The target is a ubiquitin-like domain-containing protein from Vallitalea.

Target sequence: MASVKVILADHNEVISVDQSPVNASPIISSGDSIARTIRRLEEQDYDFEQFKQAGILGQSYQFVYIFINDDDDDELDVD

Starting minibinder sequence: PSEKEEKRAILRKETKKLLAAAKQGLSDNKDLLAWLKKKGAKKSARKTRDTIKALKNAIKHEKEFLAAN

Here is the predicted structure of the unmutated complex.
Amino acid sequence: MASVKVILADHNEVISVDQSPVNASPIISSGDSIARTIRRLEEQDYDFEQFKQAGILGQSYQFVYIFINDDDDDELDVD
Amino acid sequence: PSEKEEKRAILRKETKKLLAAAKQGLSDNKDLLAWLKKKGAKKSARKTRDTIKALKNAIKHEKEFLAAN
Repeated sequence: MASVKVILADHNEVISVDQSPVNASPIISSGDSIARTIRRLEEQDYDFEQFKQAGILGQSYQFVYIFINDDDDDELDVD
Repeated sequence: PSEKEEKRAILRKETKKLLAAAKQGLSDNKDLLAWLKKKGAKKSARKTRDTIKALKNAIKHEKEFLAAN
């Protein structure tokens, strides 16, 4: 079962996360450092699939990060 | 001060906050890049270089705004 994280961030921090499944580890919250979040995802074997600029809102830049874990191993989602 | 000048001051203040955030994000992403290279994560390192480029561009534009305003 693939896990997908679609992360919206500003220059430095996570704004929001859209993910499938909804409880996929790791837990990512608004306000988290985006760079630390990326490291945590890499440590949990997510592949950094896409980076793109989502738009400019006034003076603010917004970015989209897409991570995928295609592993069928359930140990990351401890049941 | 006029309404226009007050709006400009607010926008300058917000841009200074964004500049500080972008500088912090750049520093953190440079640290991330170093870690990714050490780990051998070439795909993620390439994508992180794209993030760094985007942050450098944002810093440039924010600095230009502050210099002009």

All structures and all changes in binding described here are computational predictions, and none has been checked by experiment.

The first mutant, p.Ser44His in the binder's second helix, is predicted to destabilize the complex severely. Serine hydrogen-bonds to target Glu42 and rests against target Phe48, whereas histidine yields no reliable model of the complex. The ring may be too large for this space. The starting sequence remains the working design.

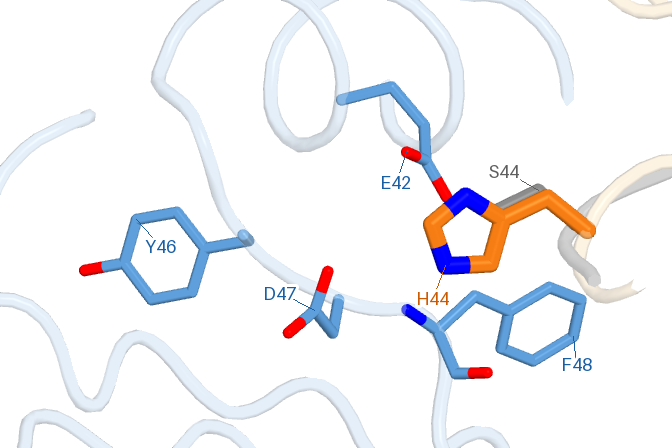
The p.Ser44His site, with the old side chain in gray, the new one in orange, and target Glu42, Tyr46, Asp47 and Phe48 in blue. Here and below, any dashes link polar atoms that lie close in one sampled model; the discussion ignores those that don't recur across predictions.

Farther along that helix, p.His61Asn is predicted to leave binding about the same. Histidine only grazes target Tyr61, while asparagine hydrogen-bonds to it. The new bond may simply replace one made with water, and the replacement is not kept.

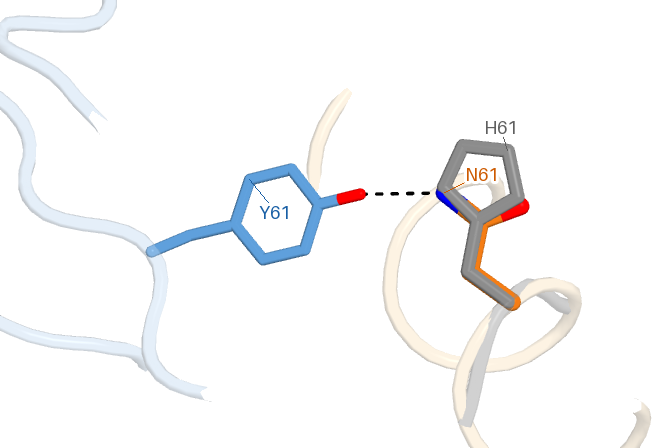
Replacement p.His61Asn beside target Tyr61.

The p.Ala58Met mutant, also in the second helix, is predicted to bind far worse. Alanine sits against target Tyr61, and with methionine the binder cannot be placed with confidence. The helix probably approaches too closely to admit a long side chain, so alanine stays.

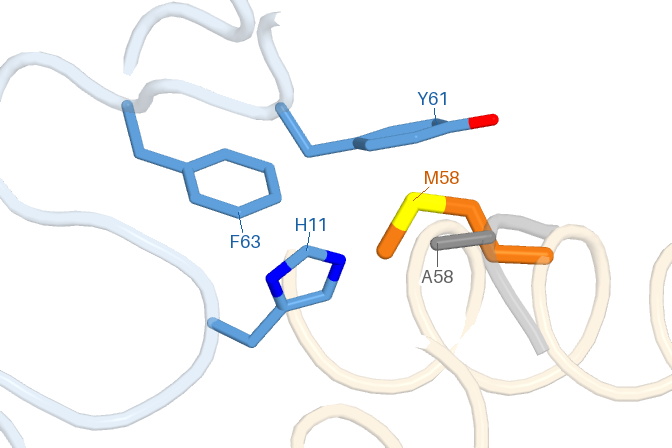
Replacement p.Ala58Met with target His11, Tyr61 and Phe63.

One turn earlier, p.Ala54Gly is predicted to be damaging. The alanine methyl group touches target Phe51 and Phe63, but glycine hardly reaches Phe63. Lost nonpolar contact, or glycine's poor helix propensity, may be costly in this sequence. Alanine is retained.

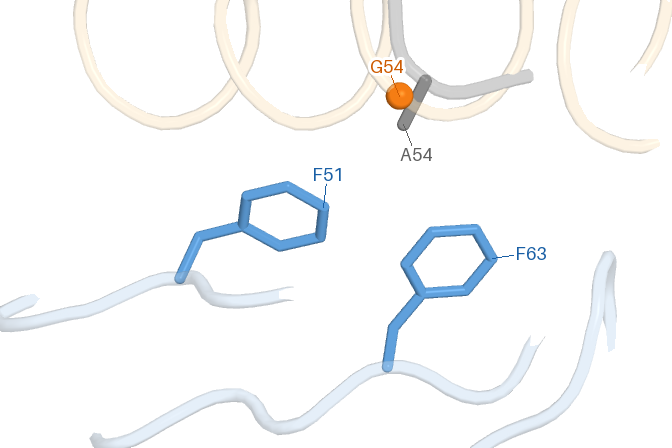
Replacement p.Ala54Gly with target Phe51 and Phe63.

The second-helix replacement p.Asp50Leu is predicted to be tolerated, without a gain. Both side chains lie against target Phe51, so a nonpolar residue near an aromatic ring is not automatically an improvement. The working design is unchanged.

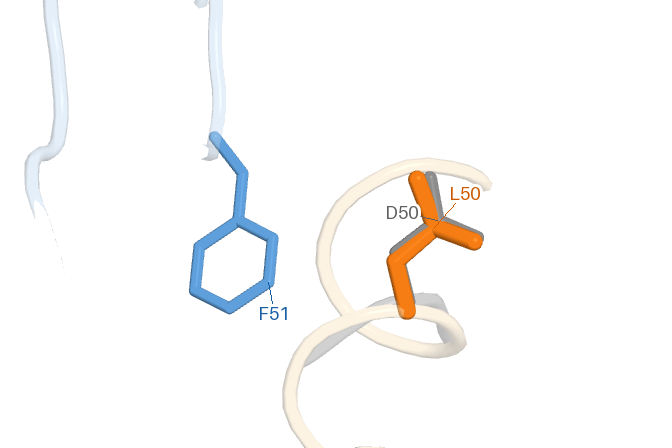
Replacement p.Asp50Leu beside target Phe51.

A double mutant, p.Leu11Glu in the first helix with p.Lys47Leu in the second, is predicted to stabilize the complex. Binder position 11 gives up a marginal contact with target Gln59. At binder position 47, lysine lies along target Phe48, Glu49 and Gln50, whereas leucine meets Phe48, Gln50 and Phe51. Leucine plausibly suits this aromatic stretch of strand, although neither replacement is tested alone. Both enter the working design.

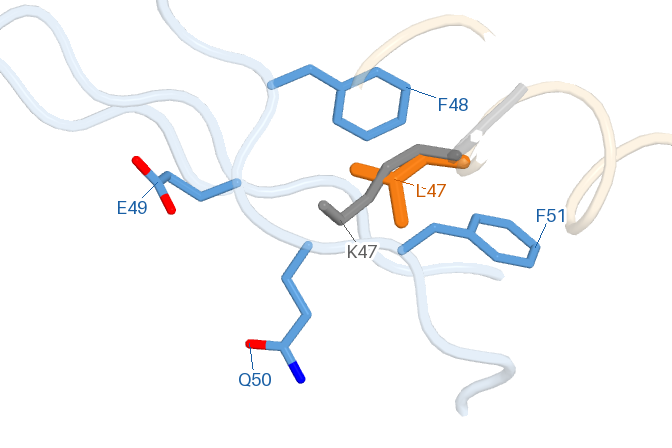
Replacement p.Lys47Leu with target Phe48, Glu49, Gln50 and Phe51.

Near the binder's C terminus, p.Phe65Leu is predicted to be neutral. Leucine keeps little of phenylalanine's contact with target Gln59, while binder Thr15 gains a hydrogen bond to that residue. The changes may offset each other, and phenylalanine stays.

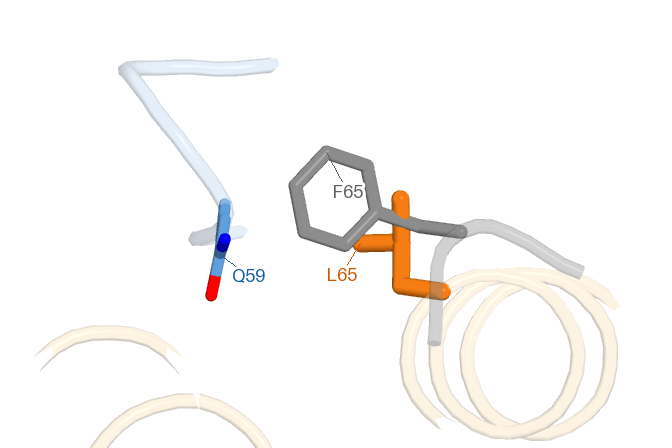
Replacement p.Phe65Leu beside target Gln59.

With p.Glu62Asn in the second helix, the design is predicted to bind far better. Glutamate hydrogen-bonds to target His11, whereas the shorter, neutral asparagine bonds to the backbone of target Gln59. Target His11 now makes a backbone hydrogen bond with binder Leu18 and touches binder Ala58. Binder Thr15 also settles against target Gln59, although binder Leu32 loses target Ala35. Asparagine appears to let both helices fit more closely against these target loops, and it is carried forward.

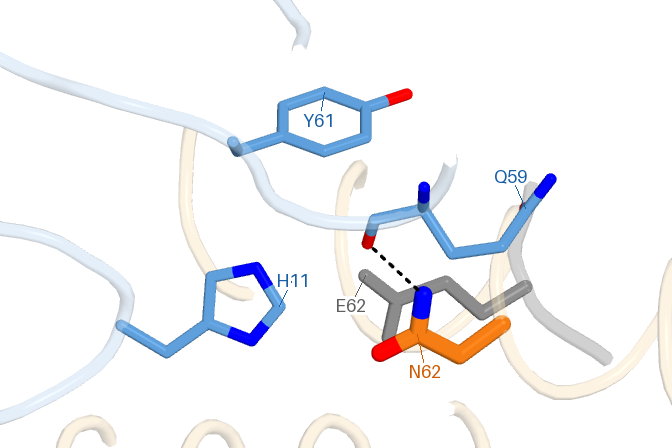
Replacement p.Glu62Asn with target His11, Gln59 and Tyr61.

In the first helix, p.Ala21Ser is predicted to destabilize the complex. Alanine only skims target His11 and Asn12. Serine does likewise and also brushes target Asp10, while binder Gln24 gains contact with target Asn12. These contacts do not explain the loss, and serine is rejected.

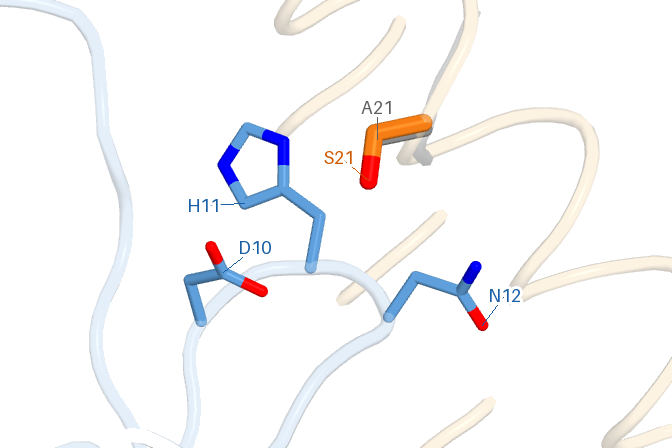
Replacement p.Ala21Ser with target Asp10, His11 and Asn12.

At the same position, p.Ala21Tyr is predicted to be severely damaging. Tyrosine engages target His11 and Asn12 no more firmly than alanine does. Meanwhile, binder Leu18 loses its packing against target His11, binder Lys39 its salt bridge to target Glu42, and binder Leu47 its contact with target Gln50. Such scattered losses suggest that the large ring shifts the whole binder. Alanine stays.

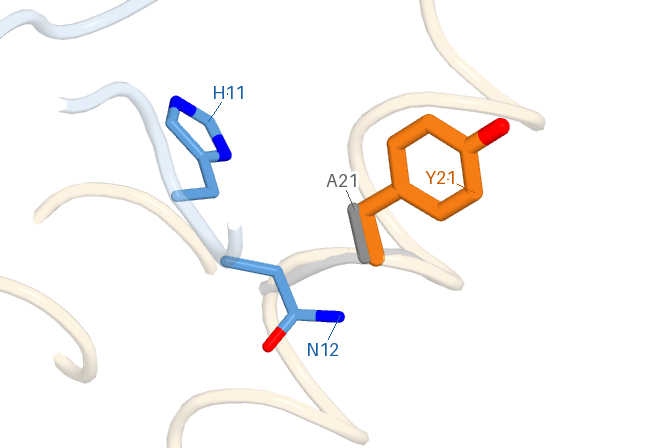
Replacement p.Ala21Tyr with target His11 and Asn12.

The replacement p.Thr51Ile, in the second helix, is predicted to be advantageous. Threonine contacts target Phe51 and Tyr65, and isoleucine reaches target Phe48 as well, although binder Leu47 loses touch with target Phe51. Isoleucine preserves threonine's β-branched shape but exchanges the hydroxyl for a larger, nonpolar group, which probably suits these aromatic surroundings. It joins the working design.

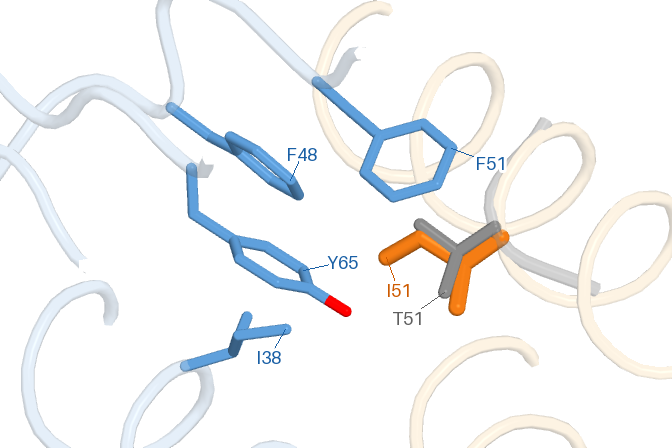
Replacement p.Thr51Ile with target Ile38, Phe48, Phe51 and Tyr65.

The reversion p.Asn62Glu is predicted to bind worse. The hydrogen bond moves from the backbone of target Gln59 back to target His11. Binder Leu18 loses both its backbone hydrogen bond and its packing with that histidine, and binder Thr15 leaves target Gln59, while binder Leu32 regains target Ala35. This largely mirrors the earlier change, supporting the inference that asparagine favors a network of neighboring contacts. Asparagine is retained.

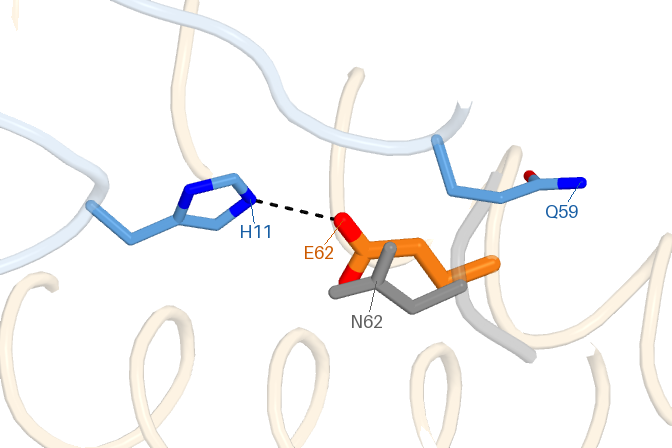
Replacement p.Asn62Glu with target His11 and Gln59.

At the end of the first helix, p.Lys39Val is predicted to be tolerated. Lysine hydrogen-bonds to the backbone of target Glu42, whereas valine makes no lasting contact with the target. That bond seems to contribute little, but without a gain the working design keeps lysine.

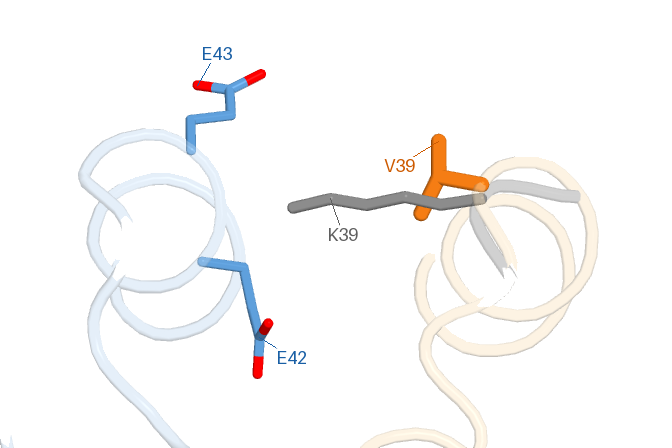
Replacement p.Lys39Val with target Glu42 and Glu43.

Combining p.Ile51Leu with p.Asn62Thr is predicted to destabilize the complex greatly. Leucine keeps target Phe51 and Tyr65 but exchanges target Phe48 for Phe63. Threonine lacks asparagine's bond to target Gln59 and finds no stable partner, and binder Leu18 and Ala58 lose their contacts with target His11. The disruption at this loop resembles that of the reversion, but the cost cannot be assigned to either replacement alone. Neither is kept.

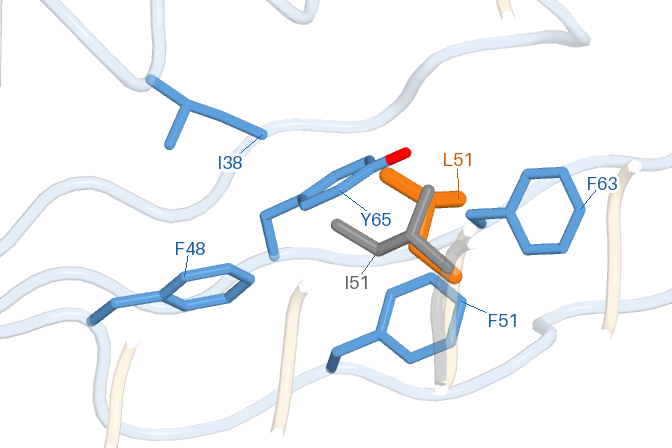
Replacement p.Ile51Leu with target Ile38, Phe48, Phe51, Phe63 and Tyr65.

The single mutant p.Asn62Met is predicted to bind worse. Methionine leans against target His11, but its side chain cannot reproduce asparagine's bond to target Gln59. Backbone hydrogen bonds disappear between binder Leu18 and target His11 and between binder Lys43 and target Glu49, and binder Leu47 leaves target Gln50. A new bond from binder His61 to target Tyr61 apparently does not compensate, and asparagine stays.

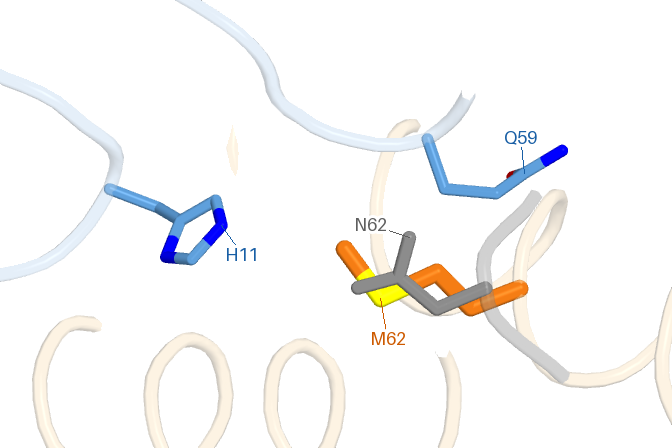
Replacement p.Asn62Met with target His11 and Gln59.

With p.Lys39Leu, predicted binding is essentially unchanged. Like valine, leucine gives up the bond to the backbone of target Glu42 and makes no persistent contact in its place. The position again appears permissive, and the working design is unaltered.

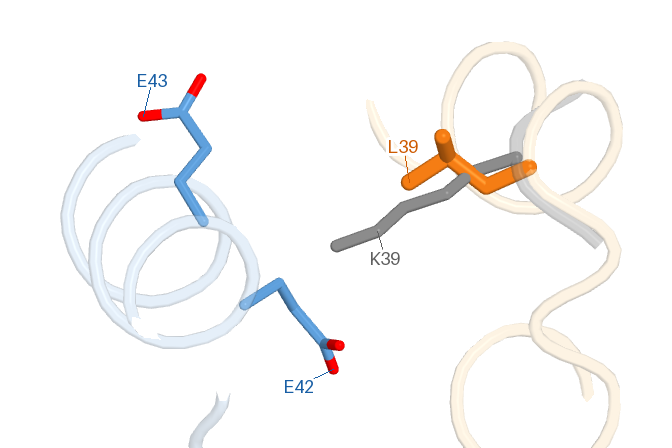
Replacement p.Lys39Leu with target Glu42 and Glu43.

The replacement p.Ser44Arg is predicted to be highly damaging. Arginine lies against target Glu42 and Phe48 and forms salt bridges with target Glu42 and Asp47. However, serine's hydrogen bond is gone, as is the bond from binder Lys39 to the backbone of target Glu42. Since the lysine bond appears dispensable, crowding or loss of the serine hydroxyl is the likelier cause, as with histidine. Complementary charge does not ensure a good fit, and serine stays.

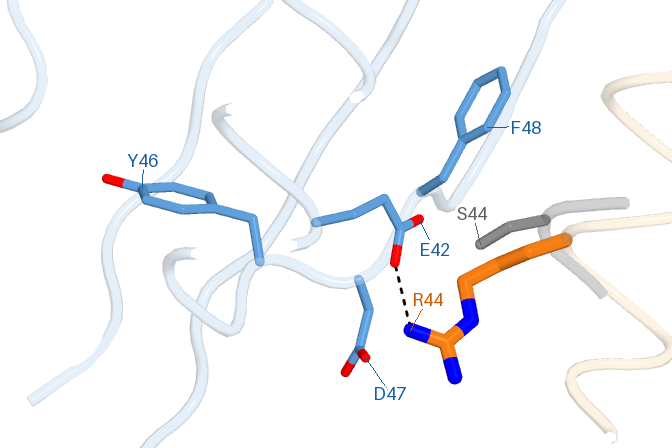
Replacement p.Ser44Arg with target Glu42, Tyr46, Asp47 and Phe48.

Together, p.Ser44Thr and p.Ile51Leu are predicted to destabilize the complex. Threonine preserves serine's contacts with target Glu42 and Phe48, while leucine keeps target Phe51 and Tyr65 but again loses Phe48. Binder Lys39 and Lys43 lose their bonds to the backbones of target Glu42 and Glu49, respectively, although binder Leu32 gains contact with target Ala35 and binder Ala41 with target Glu42. Either threonine's extra methyl group or leucine's different branching could be responsible, and neither replacement is adopted.

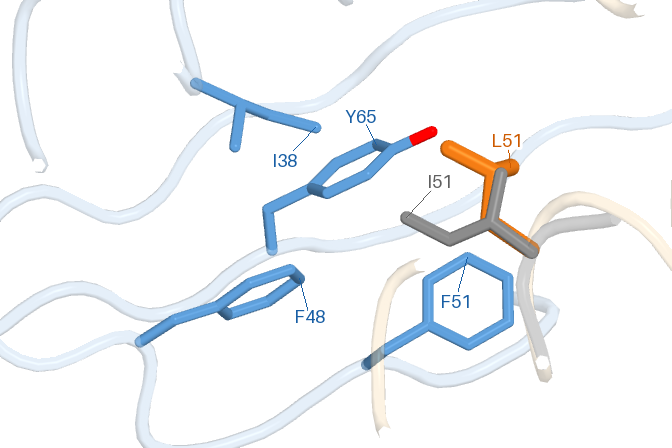
Replacement p.Ile51Leu with target Ile38, Phe48, Phe51 and Tyr65.

Made in the current working design, p.Ala54Gly is predicted to be tolerated. Alanine's packing against target Phe51 and Phe63 gives way to faint contact with target Tyr61 and Phe63. The contacts do not show why a similar loss is costly in the starting sequence but not here, though the intervening replacements may make the methyl group less important. With no gain, alanine is retained.

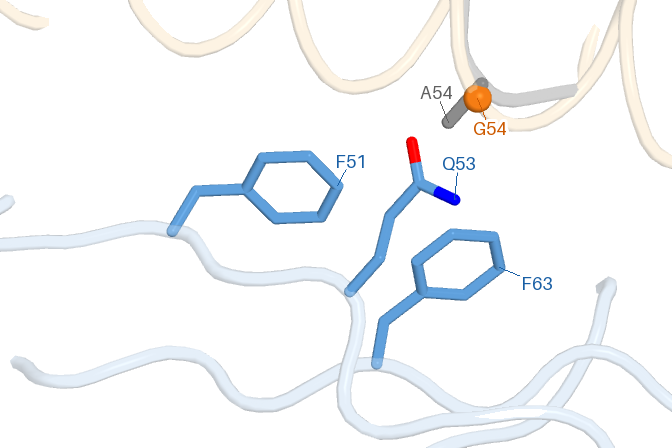
Replacement p.Ala54Gly with target Phe51, Gln53 and Phe63.

The best design overall carries p.Leu11Glu, p.Lys47Leu, p.Thr51Ile and p.Glu62Asn. It is predicted to bind far better than the starting design, and its interface is modelled with confidence.

Final sequence: PSEKEEKRAIERKETKKLLAAAKQGLSDNKDLLAWLKKKGAKKSARLTRDIIKALKNAIKHNKEFLAAN

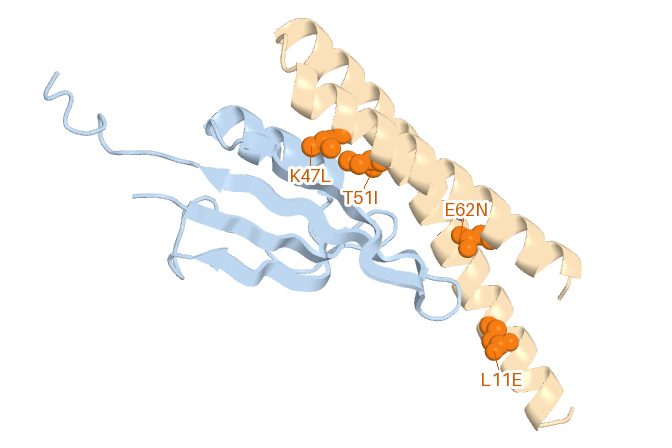
The whole final complex, with the target in pale blue, the binder in pale orange, and side chains that differ from the start as orange spheres.

The predictions favor a binder that covers the target's aromatic strands with well-fitted nonpolar side chains. Binder Ile51 meets target Phe48, Phe51 and Tyr65, flanked by binder Ala54 and Leu47, although the benefit of that leucine is not separated from p.Leu11Glu. At the target's His11 and Gln59 loops, the predictions favor asparagine at binder position 62 over glutamate or methionine. Its short amide bonds to the target backbone while binder Leu18 and Ala58 engage the histidine. Binder Leu32, Trp35 and Leu36 cover the target helix around Arg39 and Glu42, but their preferences are untested.

The predictions also favor small residues at several binder positions: serine at 44, where it bonds to target Glu42, and alanine at 21 and 58. Bulky side chains are best avoided at all three, even when they offer salt bridges, as is serine at 21. Glycine at 54 is at best neutral, and leucine at 51 is suspect, though seen only in double mutants. Binder positions 39, 50, 61 and 65 accept the replacements tried, with no predicted gain.